# Mutating a nanobody against a DUF2383 protein

The starting design was a 118-residue nanobody modelled against helices of a DUF2383 domain-containing protein from Bacillota. The structures and binding effects described here may be plausible, but all were computed and none measured.

Target: MEQLTQMEFLKINELLGAEELSIKKYQAYSNEVKDDELQPYIQESINLHQQNLSNLLELVRKNNGKDETQI

Starting nanobody: QVQLQESGGGLVQAGGSLRLSCAASGTLDGIINEGWYRQAPGKEREFVATINSGGRTYYADSVKGRFTISRDNAKNTVYLQMNSLKPEDTAVYYCAVLLLRDRVYVYWGQGTQVTVSS

In silico complex, binder last:
């Protein structure tokens, strides 16, 4: 992949923030929701956003040459 | 800072069993999700199993009934018991931890190779 443009980098940072917020939101739902039928869907969402966050962080790392594991 | 050390991979015959271990160390407050992912050659990394902070477990359809994730809180170690192994289970298996503190953090281990021969 070629290096990211400044606009692409800004968009990726926005996406990283959205993934972080989603994880926080779904974890809060998991703590409050008592319905066992809903828990698998909440957890599936957490797992999906964790994968997306990891993929976005790797994209930034590959284009910057840094290995950053936190936001 | 969190460090993850996987172990237990290796070569096994189809139908056999392995148990993977993931020992976590460092500052472990705030873990909300722990689990296993795998990546076969030429394929994307895929979800295998997770256990959340409340002890609930979740599995990919391809491993349900054969794999069991568990946690020993005293040792800060997560296990993946893999039974009835098939050649398609061949992959590098990665342990991952999701933490929620002031921010969200994702940590990955270095991976352990599992090879299932027919």

Residues are numbered sequentially along each chain, without an antibody numbering scheme. The binder's CDR3 lay across the target's E20, I23, K24, Q27 and Q50, with R103 forming a salt bridge to E20. In CDR1, I32 rested on the target's Q27, and N33 hydrogen-bonded to N47 and Q50. CDR2 reached the target's D36, Q39, P40, Q43 and N47, while framework residues Y37 and W108 met its Q51 and S54.

This design was the first lead. Every mutation below was in the binder, and each variant was compared with the current lead.

## 1. L98V and Y105W

This CDR3 pair was predicted to be harmful. L98 had packed against the target's I23 and Q50, whereas Y105 had no stable contact. Valine may have been too short, but the variant had no reliable pose, and the added bulk of tryptophan could also have mattered.

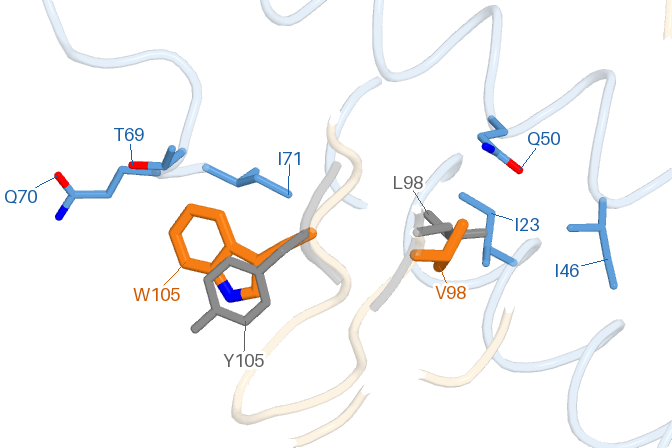
L98V and Y105W near target I23, Q50 and I71, with old side chains gray, new ones orange and target residues blue. These views use one predicted model apiece and draw its polar contacts as dashes; the text counts only contacts that most of the models share.

## 2. D102K

D102K ranked lower. The CDR3 aspartate had only grazed the target's K24. Reversing its charge may have introduced repulsion between lysines, although the variant's placement was too uncertain to show this.

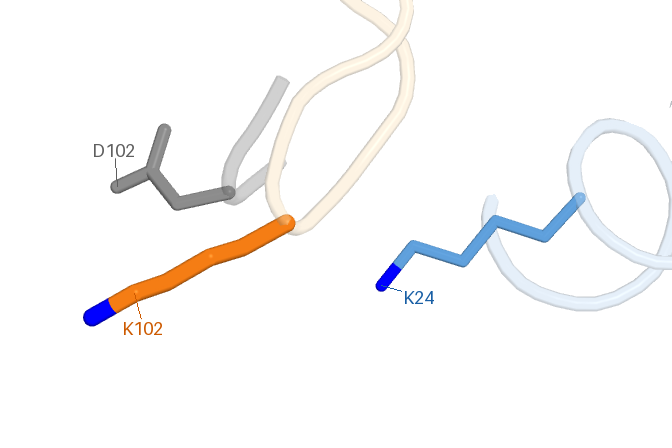
D102K beside target K24, overlaid on the lead's pose.

## 3. L98A and V106T

The variant came out behind in the prediction, with no dependable binding arrangement. Both CDR3 residues had packed on the target's Q50. Alanine removed most of one hydrophobic side chain and threonine made the other more polar, so either could have disturbed that packing.

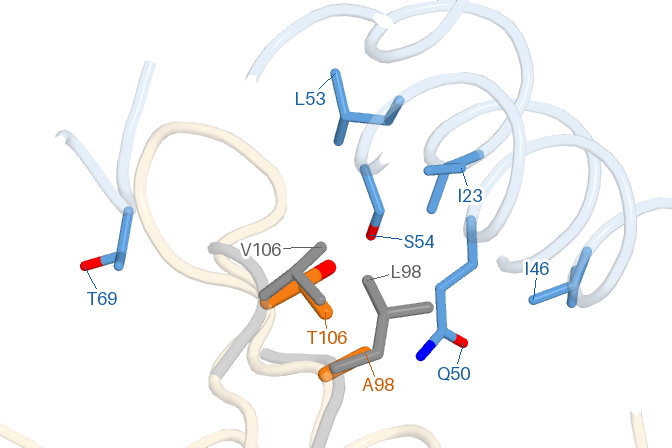
L98A and V106T near target I23, Q50 and L53, overlaid on the lead's pose.

## 4. N52H and Y58A

These CDR2 mutations were inferior by the score. N52 had just brushed the target's Q43, while Y58 had covered P40 and Q43. Removing the tyrosine ring might have left a gap, but without a trustworthy pose or separate tests, histidine remained a suspect too.

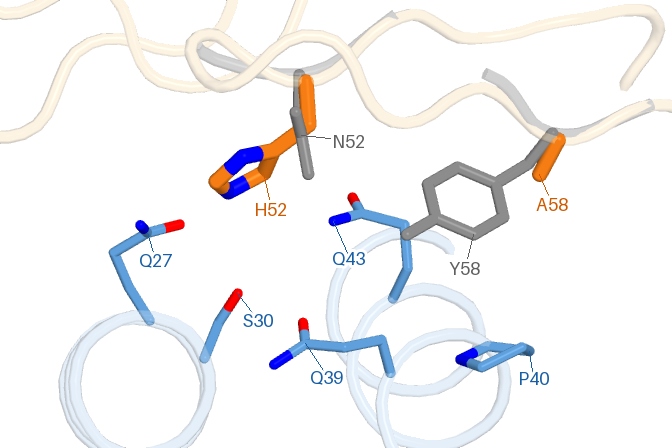
N52H and Y58A near target P40 and Q43, overlaid on the lead's pose.

## 5. Y58F and Y105K

This combination ranked lower. Phenylalanine kept the ring that had lain on the target's P40 and Q43 but dropped its hydroxyl, and lysine added charge at a position with no steady contact. The complex was poorly defined, leaving the cause open.

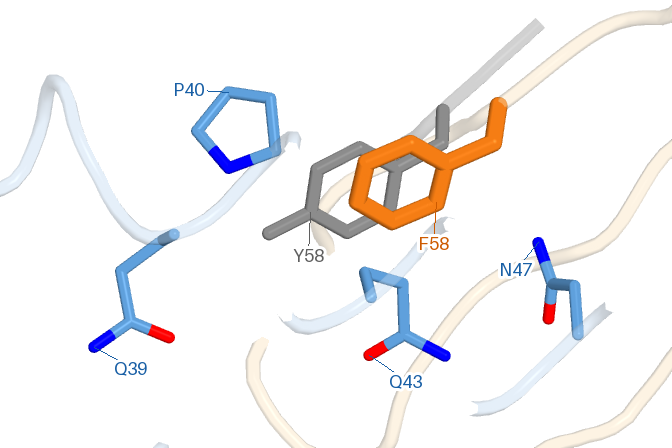
Y58F with target Q39, P40, Q43 and N47.

## 6. L98G and Y105T

Together, L98G and Y105T were predicted to be harmful, and no convincing pose emerged. Glycine removed the side chain that had met the target's I23 and Q50, and may have loosened CDR3. The effect of threonine could not be separated out.

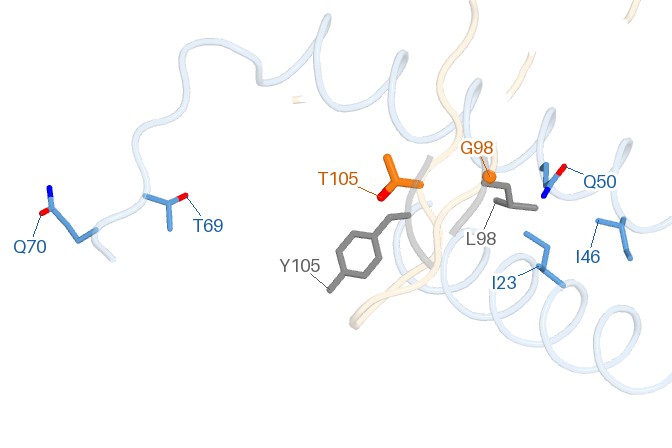
L98G and Y105T near target I23, Q50 and T69.

## 7. V104L

V104L came out behind in the prediction. This CDR3 valine had nestled against the target's E20, I23 and K24 while its backbone hydrogen-bonded to E20. The new pose was uncertain, but a longer side chain may have crowded that close approach.

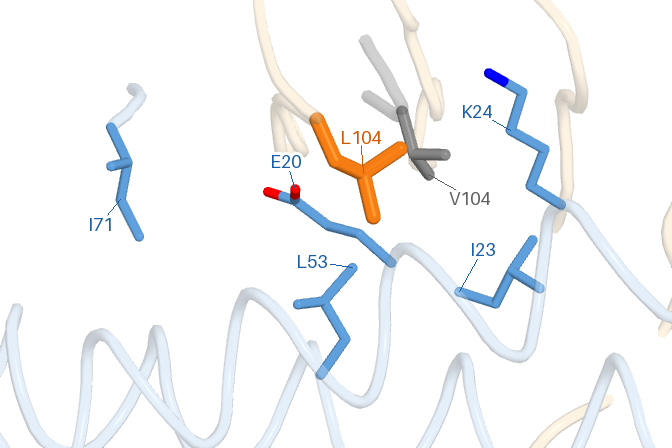
V104L among target E20, I23 and K24.

## 8. R56T and Y105N

By the score, this pair was inferior. In CDR2, R56 had formed a salt bridge with the target's D36 and packed on Q39. Threonine lacks arginine's charge and reach, a possible explanation, though Y105 also changed and the variant could not be placed reliably.

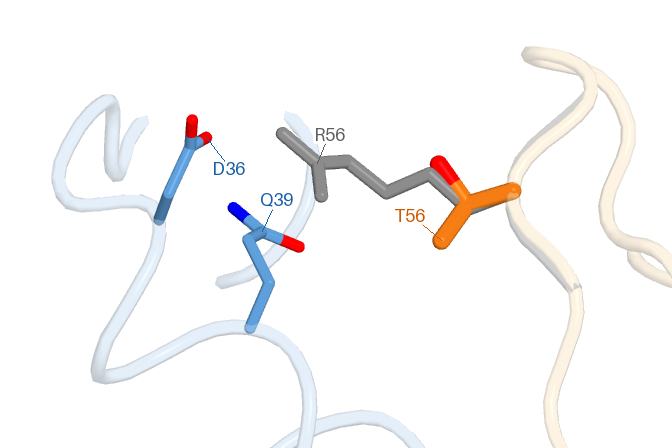
R56T near target D36 and Q39, overlaid on the lead's pose.

## 9. I32A and Y58L

These mutations were predicted to be harmless, ranking about level with the current lead. Leucine preserved packing on the target's P40 and Q43, so that contact did not require a ring. Alanine scarcely reached Q27, and the binder's L100 lost its packing on K24. Opposing effects may have cancelled, and neither mutation was carried forward.

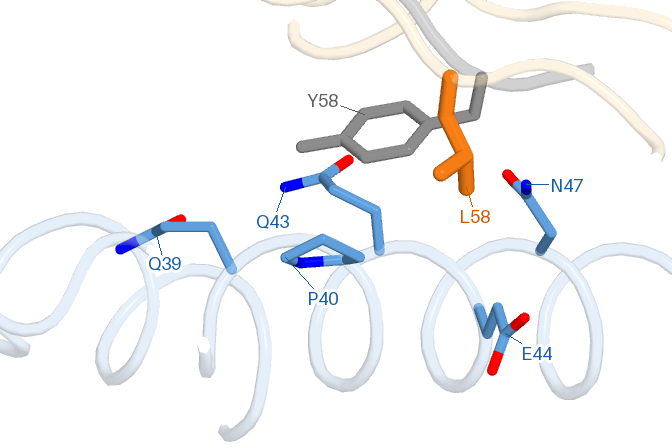
Y58L near target P40, Q43 and N47.

## 10. R56M and Y58A

The double mutant ranked lower and lacked a credible pose. Methionine is long but cannot form a salt bridge with the target's D36, and alanine offers little surface to P40 and Q43. Either change could have undermined CDR2.

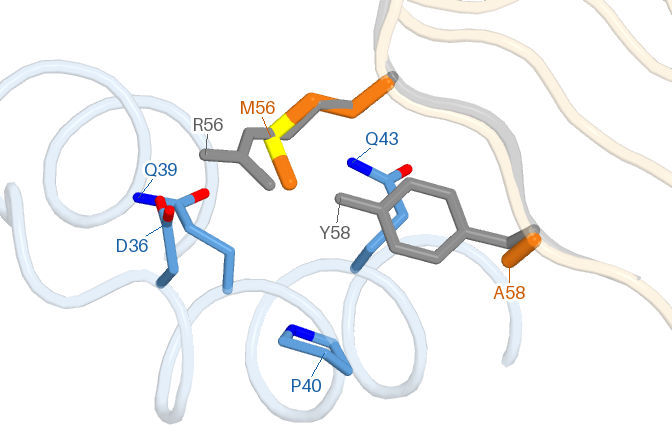
R56M and Y58A near target D36, P40 and Q43, overlaid on the lead's pose.

## 11. L98I

L98I was predicted to be harmful. Isoleucine matches leucine in size but branches nearer the backbone. Although no firm pose was available, this single mutation suggested that packing on the target's I23 and Q50 depended on shape as well as hydrophobicity.

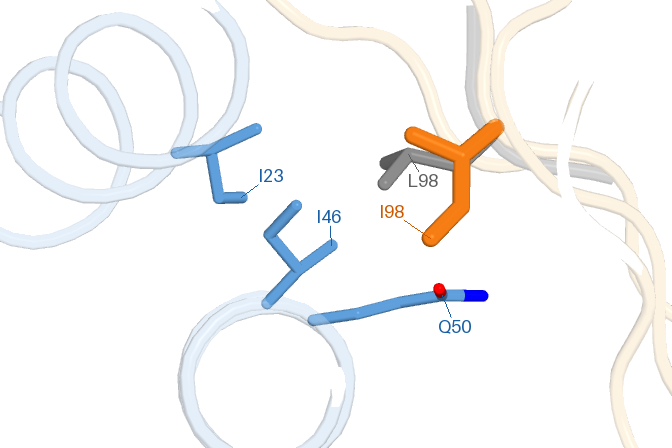
L98I near target I23, I46 and Q50, overlaid on the lead's pose.

## 12. I32L

I32L was inferior by the score. Isoleucine had packed on the target's Q27, and moving its branch point may have altered that fit or the shape of CDR1. The modelled complex was too doubtful to tell which.

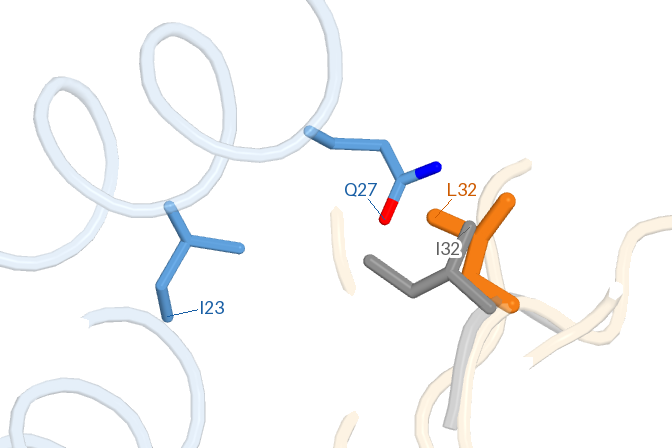
I32L near target I23 and Q27, overlaid on the lead's pose.

## 13. R56S and L98Y

In the prediction, this variant came out behind, with its position on the target unresolved. Serine removed the charge that had paired with the target's D36, and tyrosine put a bulky ring where leucine had met I23 and Q50. Either could have contributed.

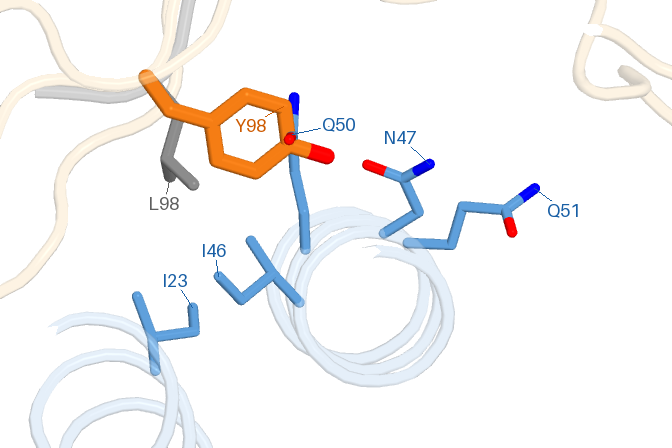
L98Y near target I23, N47 and Q50, overlaid on the lead's pose.

## 14. V106I and Y107L

This CDR3 pair ranked higher and became the current lead. V106 had packed on the target's Q50, whereas I106 lay against L53 and S54, plausibly gaining a hydrophobic partner in L53. Position 107 had no stable target contact before or after. Elsewhere, the binder's Y105 gained packing on the target's I71, and W108 stopped packing on S54. Neither mutation was tested alone, so the credit belonged to the pair.

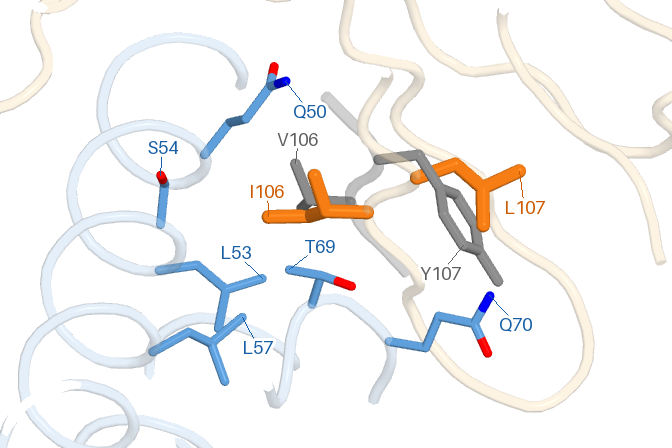
V106I and Y107L near target Q50, L53 and S54.

## 15. Y58F

Y58F alone was predicted to be harmful. In the current lead, tyrosine packed on the target's Q43, but phenylalanine sat against E44 and N47. The binder's R56 gained packing on P40 and lost its salt bridge with D36. This rearrangement may have been unfavorable, and the lead was kept.

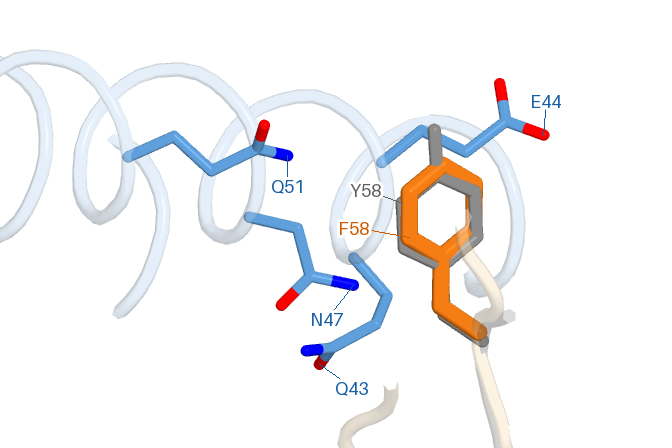
Y58F with target Q43, E44, N47 and Q51.

## 16. Y58L

Y58L ranked far higher and became the current lead. Leucine moved the contact from the target's Q43 to E44 and N47, and the binder's framework R45 gained a hydrogen bond to S54. Phenylalanine had reached the same two residues, so that shift alone did not explain the gain. The smaller, more flexible leucine may have let the nanobody settle better. Its neutral result in variant 9 might have reflected I32A or the different CDR3.

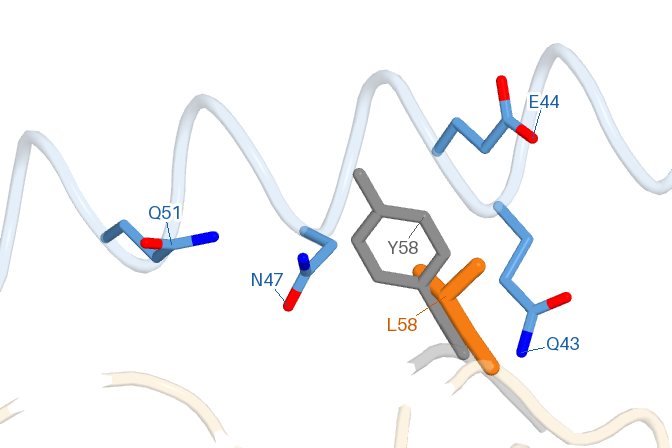
Y58L with target Q43, E44, N47 and Q51.

## The final design

The best design overall carried Y58L, V106I and Y107L. It ranked far higher than the start and had a confidently predicted interface.

Final sequence: QVQLQESGGGLVQAGGSLRLSCAASGTLDGIINEGWYRQAPGKEREFVATINSGGRTLYADSVKGRFTISRDNAKNTVYLQMNSLKPEDTAVYYCAVLLLRDRVYILWGQGTQVTVSS

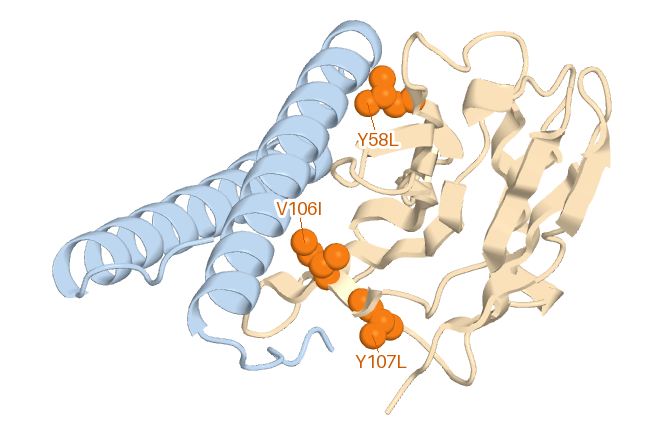
The final complex, with the target pale blue, the binder pale orange and side chains differing from the start as orange spheres.

## What the predictions favor on this target

The predictions favored aliphatic side chains of particular shapes. In CDR3, these were L98 on the target's Q50, L100 on K24 and Q27, V104 on E20, I23 and K24, and I106, introduced with L107, on L53 and S54. The binder's I32 covered the target's Q27 and I46, while L58 and framework F47 together covered E44, N47 and Q51.

Polar contacts accompanied this packing: the binder's R103 and V104 backbone engaged the target's E20, N33 hydrogen-bonded to Q50, and R45 to S54. R56 ended up along the target's Q39, P40 and Q43 without its D36 salt bridge, so its length may matter as well as its charge. Every replacement of it ranked lower, though always alongside another mutation.

The clearest changes to avoid were lysine at binder position 102, phenylalanine at 58, and the seemingly conservative I32L, L98I and V104L. Against these helices, the predictions favored matching side-chain length and branching to each site.